The starting design is a 113-residue nanobody set against a heat-inducible protein from Fusobacterium, or possibly one domain of it. All structures and outcomes here are computed predictions, with no confirmation by experiment.

Target: MKKIILSITILISLIGCTNLEKKEESLPQTINSVVELINVEYNLVNIFPDQGLTLGFDENGRIFGYSGLNRFFGRAEIINGSIKIVSLSSTRMGGSREDLIREDQYLTLLKSMTKIQKENENLVLSNEKEEQLIFSVK

Starting binder: EVQLVESGGGVVQPGGSLRLSCVASRITLKKSQMAWYRQTPGNQRDWLATIFVEGSNYYADSVKGRFTVSRDNAKNTVYLQMNSLRPEDTALYYCRDEKYNYWGQGTLVTVSS

The two are predicted to dock like this:
Amino acid sequence: MKKIILSITILISLIGCTNLEKKEESLPQTINSVVELINVEYNLVNIFPDQGLTLGFDENGRIFGYSGLNRFFGRAEIINGSIKIVSLSSTRMGGSREDLIREDQYLTLLKSMTKIQKENENLVLSNEKEEQLIFSVK
Amino acid sequence: EVQLVESGGGVVQPGGSLRLSCVASRITLKKSQMAWYRQTPGNQRDWLATIFVEGSNYYADSVKGRFTVSRDNAKNTVYLQMNSLRPEDTALYYCRDEKYNYWGQGTLVTVSS
């Protein structure tokens, strides 16, 4: 009982800094703790699942993939289950009107994502409108 | 447990229309990203449309312009309005809750002359 009370007191006394408990509960997630496979392209499976749309990460926060028309490359910051896509560039392949619209829809959704988490074997990105992109390992 | 019940299927002629309903229990639809799929015998379920909690709706190329997804949060229901139906739209139609991966039992649509 005294050890439990002491542990609670330590946690309370550190609330101003909240270092130990906040760090344990809110420690920044590295990309490896959320994205299981590095340098591998995950497939988008819940929207346009037959169009080969992908997203991959390297260990340094670079992102890459296929937009259904173009290869894209960029950078993302991932901290505590939050994601921020800082930059995104792509090749400039032409295509049908439908392909261009779908590419824009995918990349616009992707750039709007603010949360990232692992759910079972899936990588789930979502935004403040609760729009979700669900990716699966190849 | 979440339960999804589809209804509104039936037999229609080519060019006809149907409206499918999906009523949910144990979840509040205004907080759920929902989708419609269809399946023919011997095949995997094909994605048709996604309706987000807020934001835009998305459609497969095969149904874009003919099918419209909507929701009525007061009735806890998602709809699939199907217009200009074709024989290849004949299938068992399912709604799906994407967060919990629940499927309904399906409602049969048959398009034949």

Residues are numbered sequentially along each chain, not by an antibody scheme. The binder's CDR2 residues T50, F52 and Y58 gather around target I47, as does framework W47. Binder D61 forms a salt bridge with target R102, while Q33 in CDR1 meets target Q132 and E98 in CDR3 hydrogen-bonds to target N46. Each variant is made from the parent, the best design so far.

## Variant 1

The binder changes S to T at position 56, Y to N at 58 and Y to R at 59. Y58 lies against target I47, F48, Q105 and L109, while S56 grazes E131 and Y59 grazes F48. What is the predicted effect on binding?

Strongly negative. No reliable pose emerges. Losing the ring at 58 is a plausible cause, but the three mutations cannot be separated.

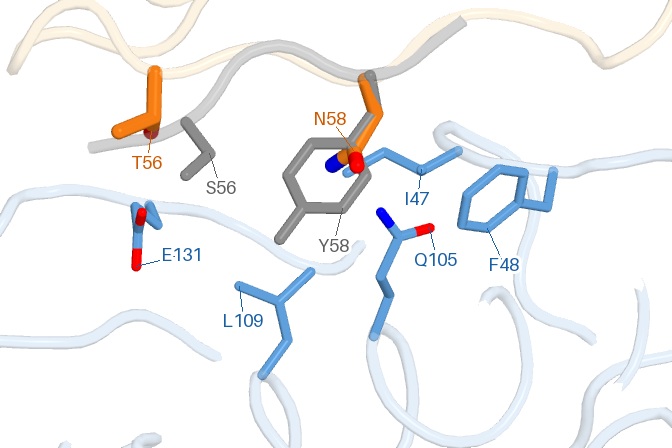
Y to N at 58 and S to T at 56 on the parent's pose, with old side chains gray, new ones orange, and target I47, F48, Q105, L109 and E131 blue. Here and below, any dashes link polar atoms that lie close in one sampled model; the text follows the consensus of the predictions, so the two can differ.

## Variant 2

The mutations are F to D at position 52, V to I at 53 and Y to W at 58. F52 touches target I47, L109 and E131, V53 brushes K129 and E130, and Y58 covers the patch around I47. What verdict would you give?

Unfavourable; predicted binding goes down. The pose shifts, placing W58 on target R62 and F73 and leaving D52 and I53 without stable partners. The original aromatic pair may help hold the binder in place.

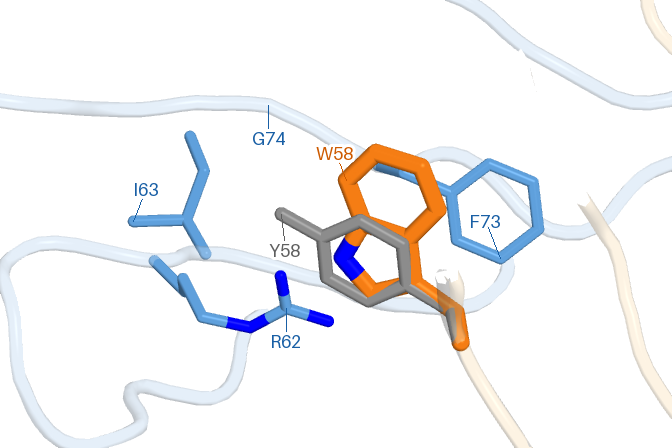
Y to W at 58, with the parent laid onto the new pose, near target R62 and F73.

## Variant 3

Binder E54 only skims target K129 and E131. With E to S at position 54, is binding tightened or loosened?

Tightened, by the look of the prediction, and this becomes the parent. S54 settles against both residues and hydrogen-bonds to E131. Binder S56 also bonds to E131, and T50 to the target's N46 backbone, though binder E98 loses its bond to N46. Removing a negative charge beside target E130 and E131 probably eases repulsion.

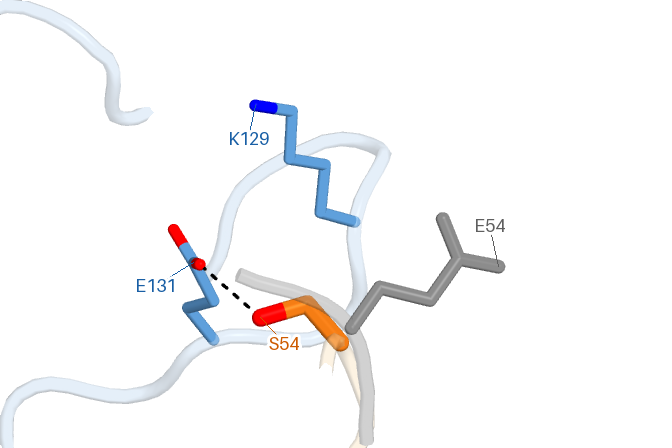
E to S at 54, beside target K129 and E131.

## Variant 4

Binder F52 rests on target I47, L109 and E131, and both S54 and S56 hydrogen-bond to E131. Is binding preserved, improved or reduced following F to N at position 52, S to R at 54 and S to F at 56?

Greatly reduced in the prediction, with no trustworthy pose. Replacing two small hydroxyl groups with bulky side chains while removing a hydrophobic contact may be more than this loop tolerates.

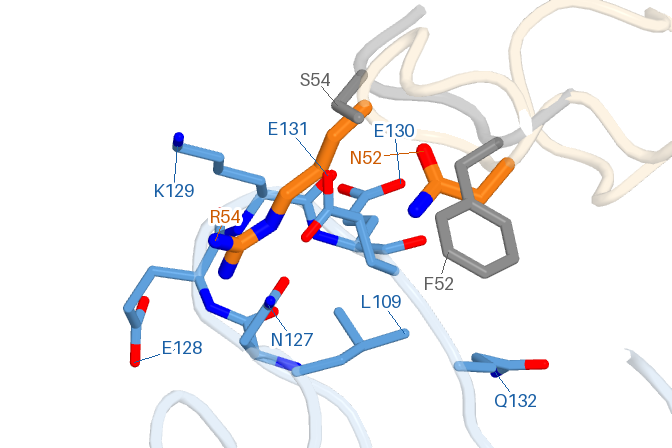
F to N at 52 and S to R at 54 on the parent's pose, near target L109, K129, E130 and E131.

## Variant 5

Binder E98 now makes only glancing contact with target N46 and I134. What is the predicted effect of E to V at position 98?

Positive. The mutation is carried forward, although V98 touches those residues just as lightly. Binder Q33 trades its bond to the target's Q132 backbone for bonds to N46 and Q132, and F52 leaves I47 and L109 for Q132. The contacts give no clear explanation; valine may cost less than a carboxylate to shield from water.

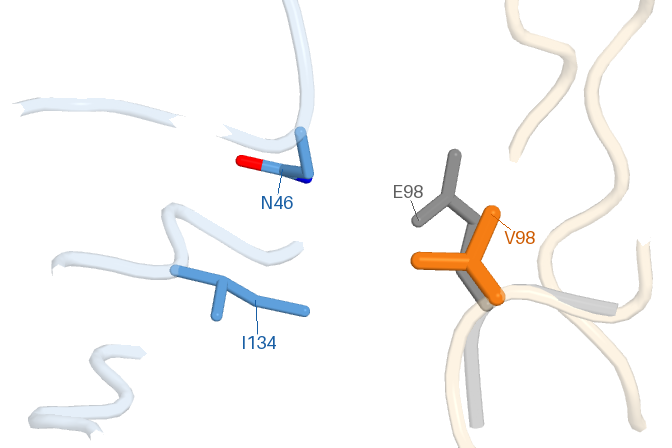
E to V at 98, beside target N46 and I134.

## Variant 6

Binder F52 now leans on target E131 and Q132, and V53 on E130. How would you judge F to M at position 52 with V to A at 53?

Favourable; modelled binding goes up, and both mutations join the parent. M52 reaches target I47 and E131, while A53 draws back from E130. Binder Q33 swaps its hydrogen bonds for packing against target Q132 and I134. Flexible methionine may fit I47 better, but neither mutation is tested alone.

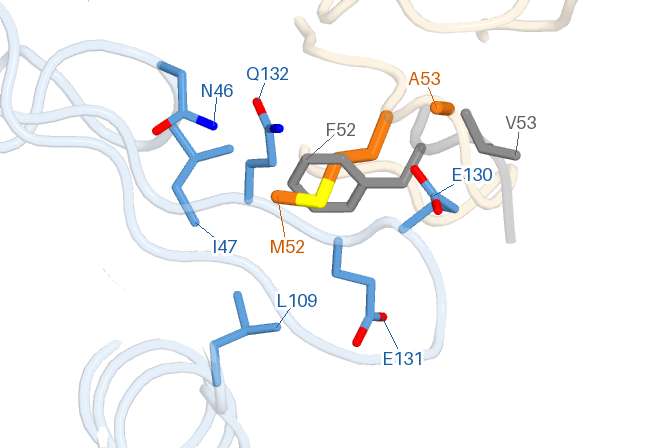
F to M at 52 and V to A at 53, near target I47, E130, E131 and Q132.

## Variant 7

Binder Y58 spans target I47, F48, Q105 and L109, whereas R96 hardly reaches V45. Do Y to L at position 58 and R to T at 96 tighten or loosen binding?

They loosen it sharply, the prediction suggests. L58 keeps target I47 and F48 but misses the helix bearing Q105 and L109, and T96 has no lasting contact. Leucine seems too short to bridge loop and helix, though the mutation at 96 may contribute.

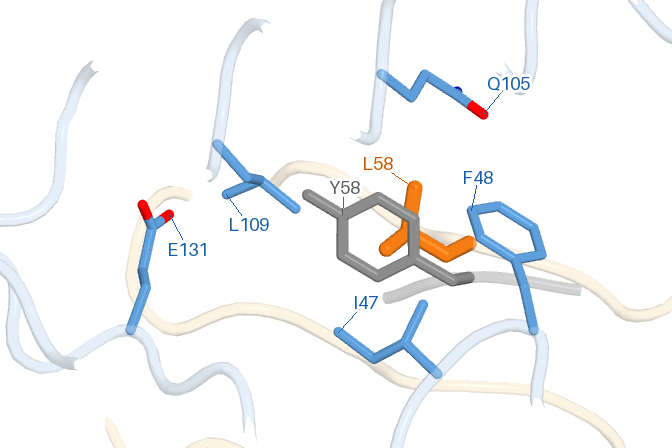
Y to L at 58, facing target I47, F48, Q105 and L109.

## Variant 8

Binder Y58 touches that same target loop and helix. Is binding preserved, improved or reduced following Y to K at position 58 alone?

Predicted binding is greatly reduced. K58 also retains target I47 and F48 while losing Q105 and L109. This time the cost belongs to one mutation, probably because a thin, charged chain cannot replace a broad ring on a largely hydrophobic patch.

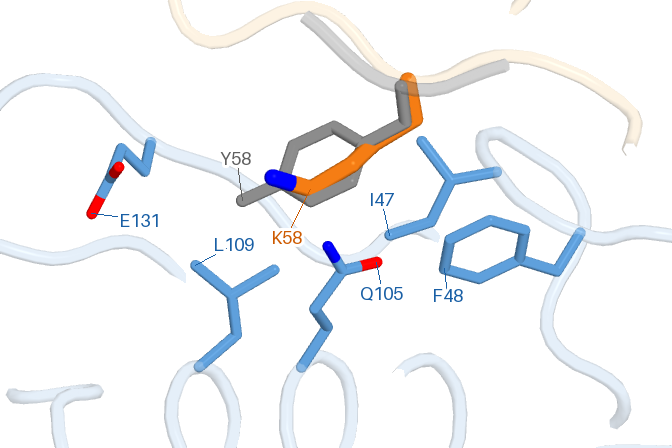
Y to K at 58, facing target I47, F48, Q105 and L109.

## Variant 9

Binder T50 sits against target N46 and I47 and hydrogen-bonds to the N46 backbone, while Y59 grazes F48. What is the effect of T to P at position 50 with Y to R at 59?

Strongly negative, as computed. P50 keeps only target I47, and R59 still grazes F48. Proline has no hydroxyl for the hydrogen bond and may distort the binder's strand, although R59 could share the blame.

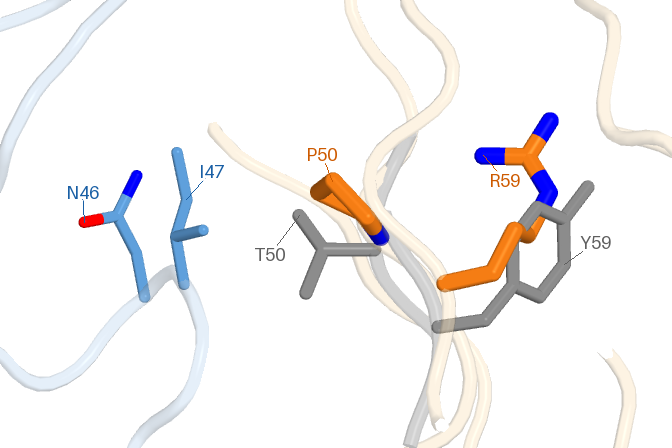
T to P at 50 and Y to R at 59, with target N46 and I47.

## Variant 10

Binder Q33 lies on target Q132 and I134, and S54 now on E130. What is your verdict on Q to E at position 33 with S to F at 54?

Unfavourable; expected binding falls. E33 keeps target I134 and bonds to N46, and F54 stays on E130, but binder S56 loses its bond to E131. The ring may crowd the loop, and the added charge may suit this acidic region poorly.

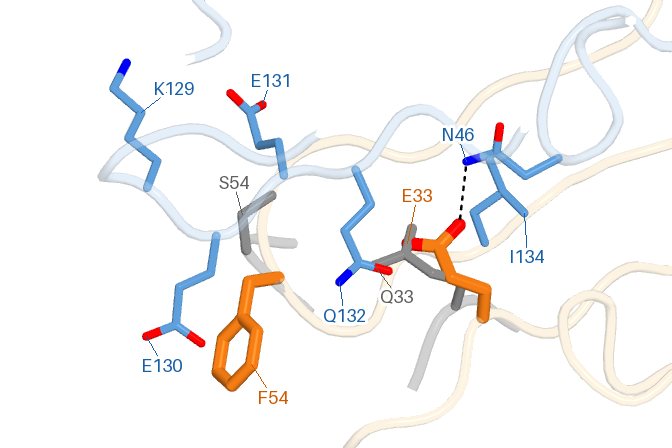
Q to E at 33 and S to F at 54, near target N46, E130, Q132 and I134.

## Variant 11

Binder S54 contacts target E130, Y58 the patch around I47, and V98 now V45 and N46. With S to D at position 54, Y to I at 58 and V to A at 98, is binding tightened or loosened?

Much loosened, going by the prediction, which finds no dependable pose. Returning an acid to 54 and removing the ring at 58 are both likely liabilities.

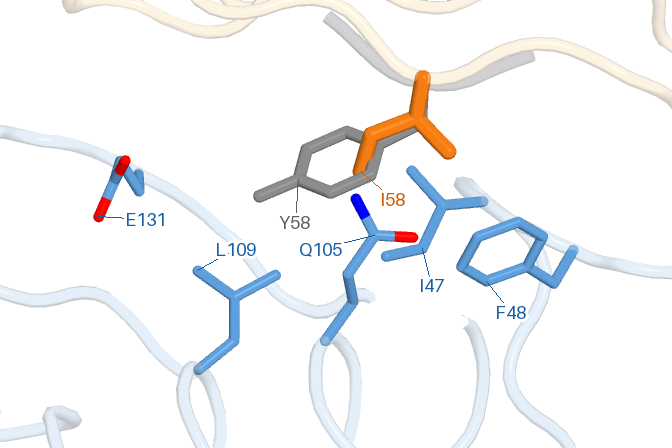
Y to I at 58, with target I47, F48, Q105 and L109.

## Variant 12

Binder S54 touches target E130, and R96 brushes V45. Is binding preserved, improved or reduced after S to T at position 54 and R to K at 96?

Reduced, as modelled. T54 remains on target E130, K96 finds no steady partner, and binder M52 loses I47. Binder Q33 exchanges packing for hydrogen bonds. Even conservative mutations appear to disturb the fit, though either could be responsible.

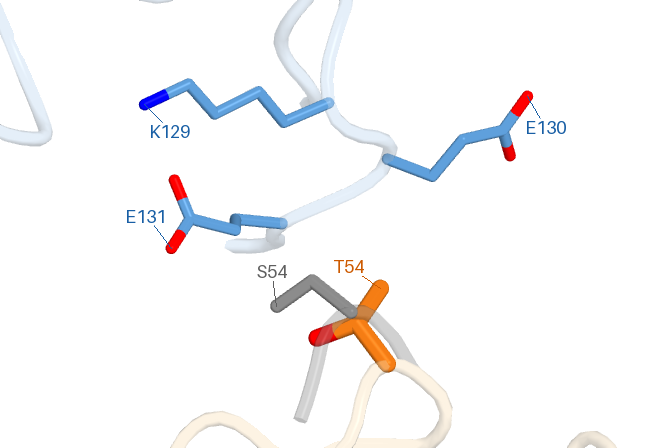
S to T at 54, beside target K129, E130 and E131.

## Variant 13

Binder Q33 meets target Q132 and I134, and Y58 bridges the target's loop and helix. What is the predicted effect of Q to S at position 33 with Y to K at 58?

Negative. S33 bonds to target N46, and K58 reaches I47, F48 and Q105 but not L109. The loss is milder than with K58 alone, so serine may let the binder settle in a way that partly compensates.

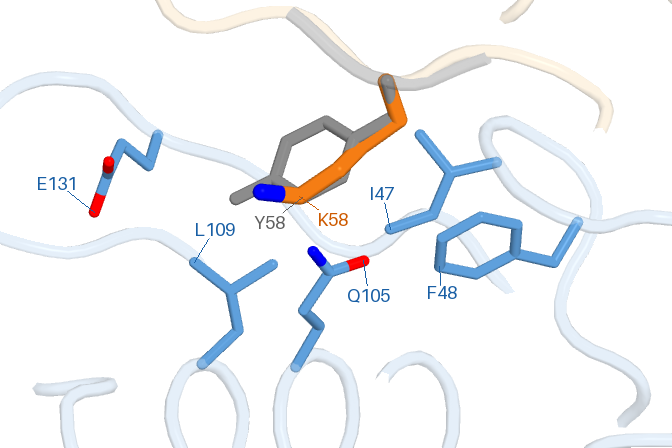
Y to K at 58, near target I47, F48, Q105 and L109.

## Variant 14

Binder S54 rests against target E130. What verdict would you give S to F at position 54 by itself?

Unfavourable; computed binding goes down. F54 still touches target E130, but the bond from binder S56 to target E131 disappears, as in variant 10. This supports the idea that bulk at 54 unsettles its neighbours.

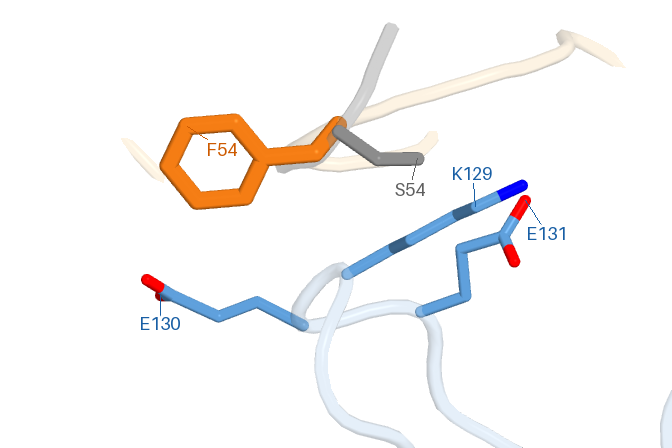
S to F at 54, beside target K129, E130 and E131.

## Variant 15

Binder Y59 has only faint contact with target F48. With Y to D at position 59, is binding tightened or loosened?

Seemingly neither, according to the prediction, so the parent stays. D59 is just as marginal, and binder V98 loses target V45 at no evident cost. Position 59 probably lies too far out for its ring to matter.

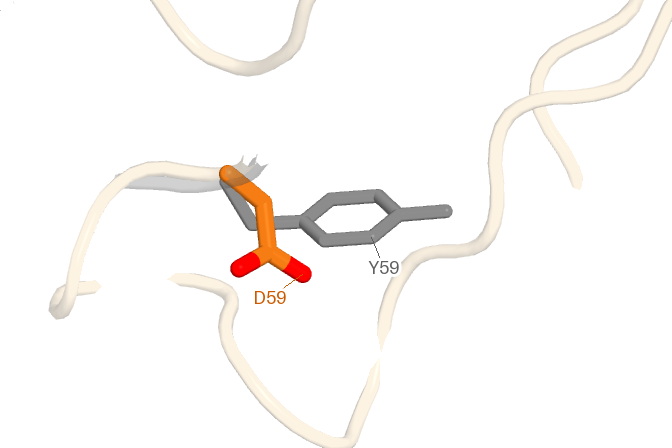
Y to D at 59, with no target residue close enough to draw.

## Variant 16

Binder Y100 lies against target N120. Is binding preserved, improved or reduced following Y to N at position 100?

Roughly preserved in the prediction, and the parent is unchanged. N100 has no stable contact, while binder K31 gains a salt bridge to target E130 and Q33 a hydrogen bond to N46. Either these offset the loss or the ring contributes little.

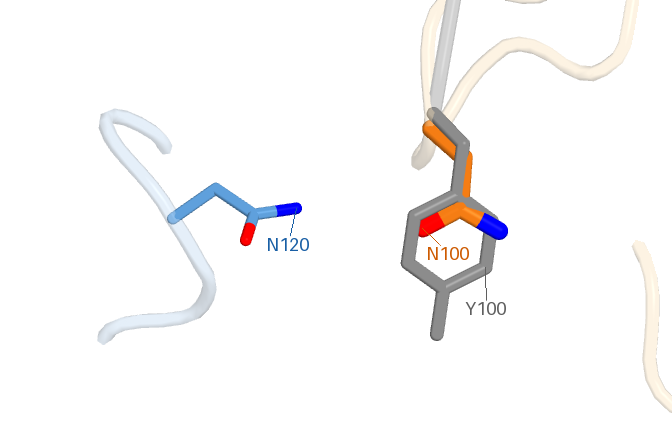
Y to N at 100, beside target N120.

## Variant 17

The mutations are Q to V at position 33, A to V at 53 and K to R at 99. Q33 touches target Q132 and I134, and A53 skims E130. K99 forms a salt bridge with target E119, touches I134 and bonds to Q132. What is the predicted effect?

Positive, and all three are kept. V33 holds target Q132 and I134, and R99 retains I134 and the salt bridge. V53 presses against target E130 and Q132, its backbone bonding to Q132, which binder M52 now touches too. A closer fit around this strand may explain the gain, but no single mutation can claim it.

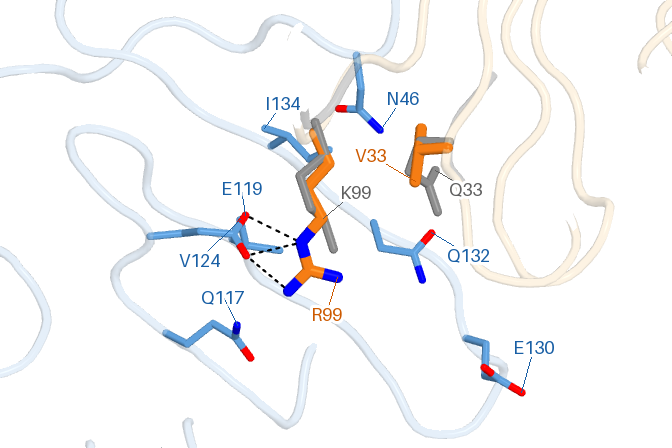
K to R at 99 and Q to V at 33, near target E119, Q132 and I134.

## What the target wants

Variant 17 is the best design overall, with predicted binding far better than the start.

Final binder: EVQLVESGGGVVQPGGSLRLSCVASRITLKKSVMAWYRQTPGNQRDWLATIMVSGSNYYADSVKGRFTVSRDNAKNTVYLQMNSLRPEDTALYYCRDVRYNYWGQGTLVTVSS

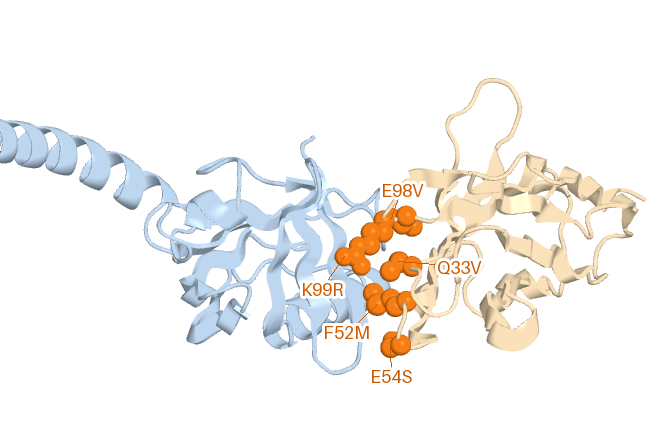
The final complex, with the target pale blue, the binder pale orange and side chains that differ from the start as orange spheres.

The predictions favor a binder that surrounds target I47 with W47, T50, M52 and Y58. Tyrosine at 58 links the target's loop to Q105 and L109 in its helix, and every variant replacing it fares worse, though only lysine is tested alone. Threonine at 50 supplies a hydrogen bond to the target's N46 backbone.

Beside acidic target E130 and E131, they favor small, neutral serines at binder positions 54 and 56. Compact valines at 33, 53 and 98 suit the surface around target Q132, I134 and N46, with the clearest evidence at 98. Binder D61 and R99 supply charges opposite to target R102 and E119.

The predictions argue against losing the tyrosine at 58, placing an acid or a bulky group at 54 and, less certainly, putting proline at 50. Binder positions 59 and 100 can each give up their ring with little change in expected binding.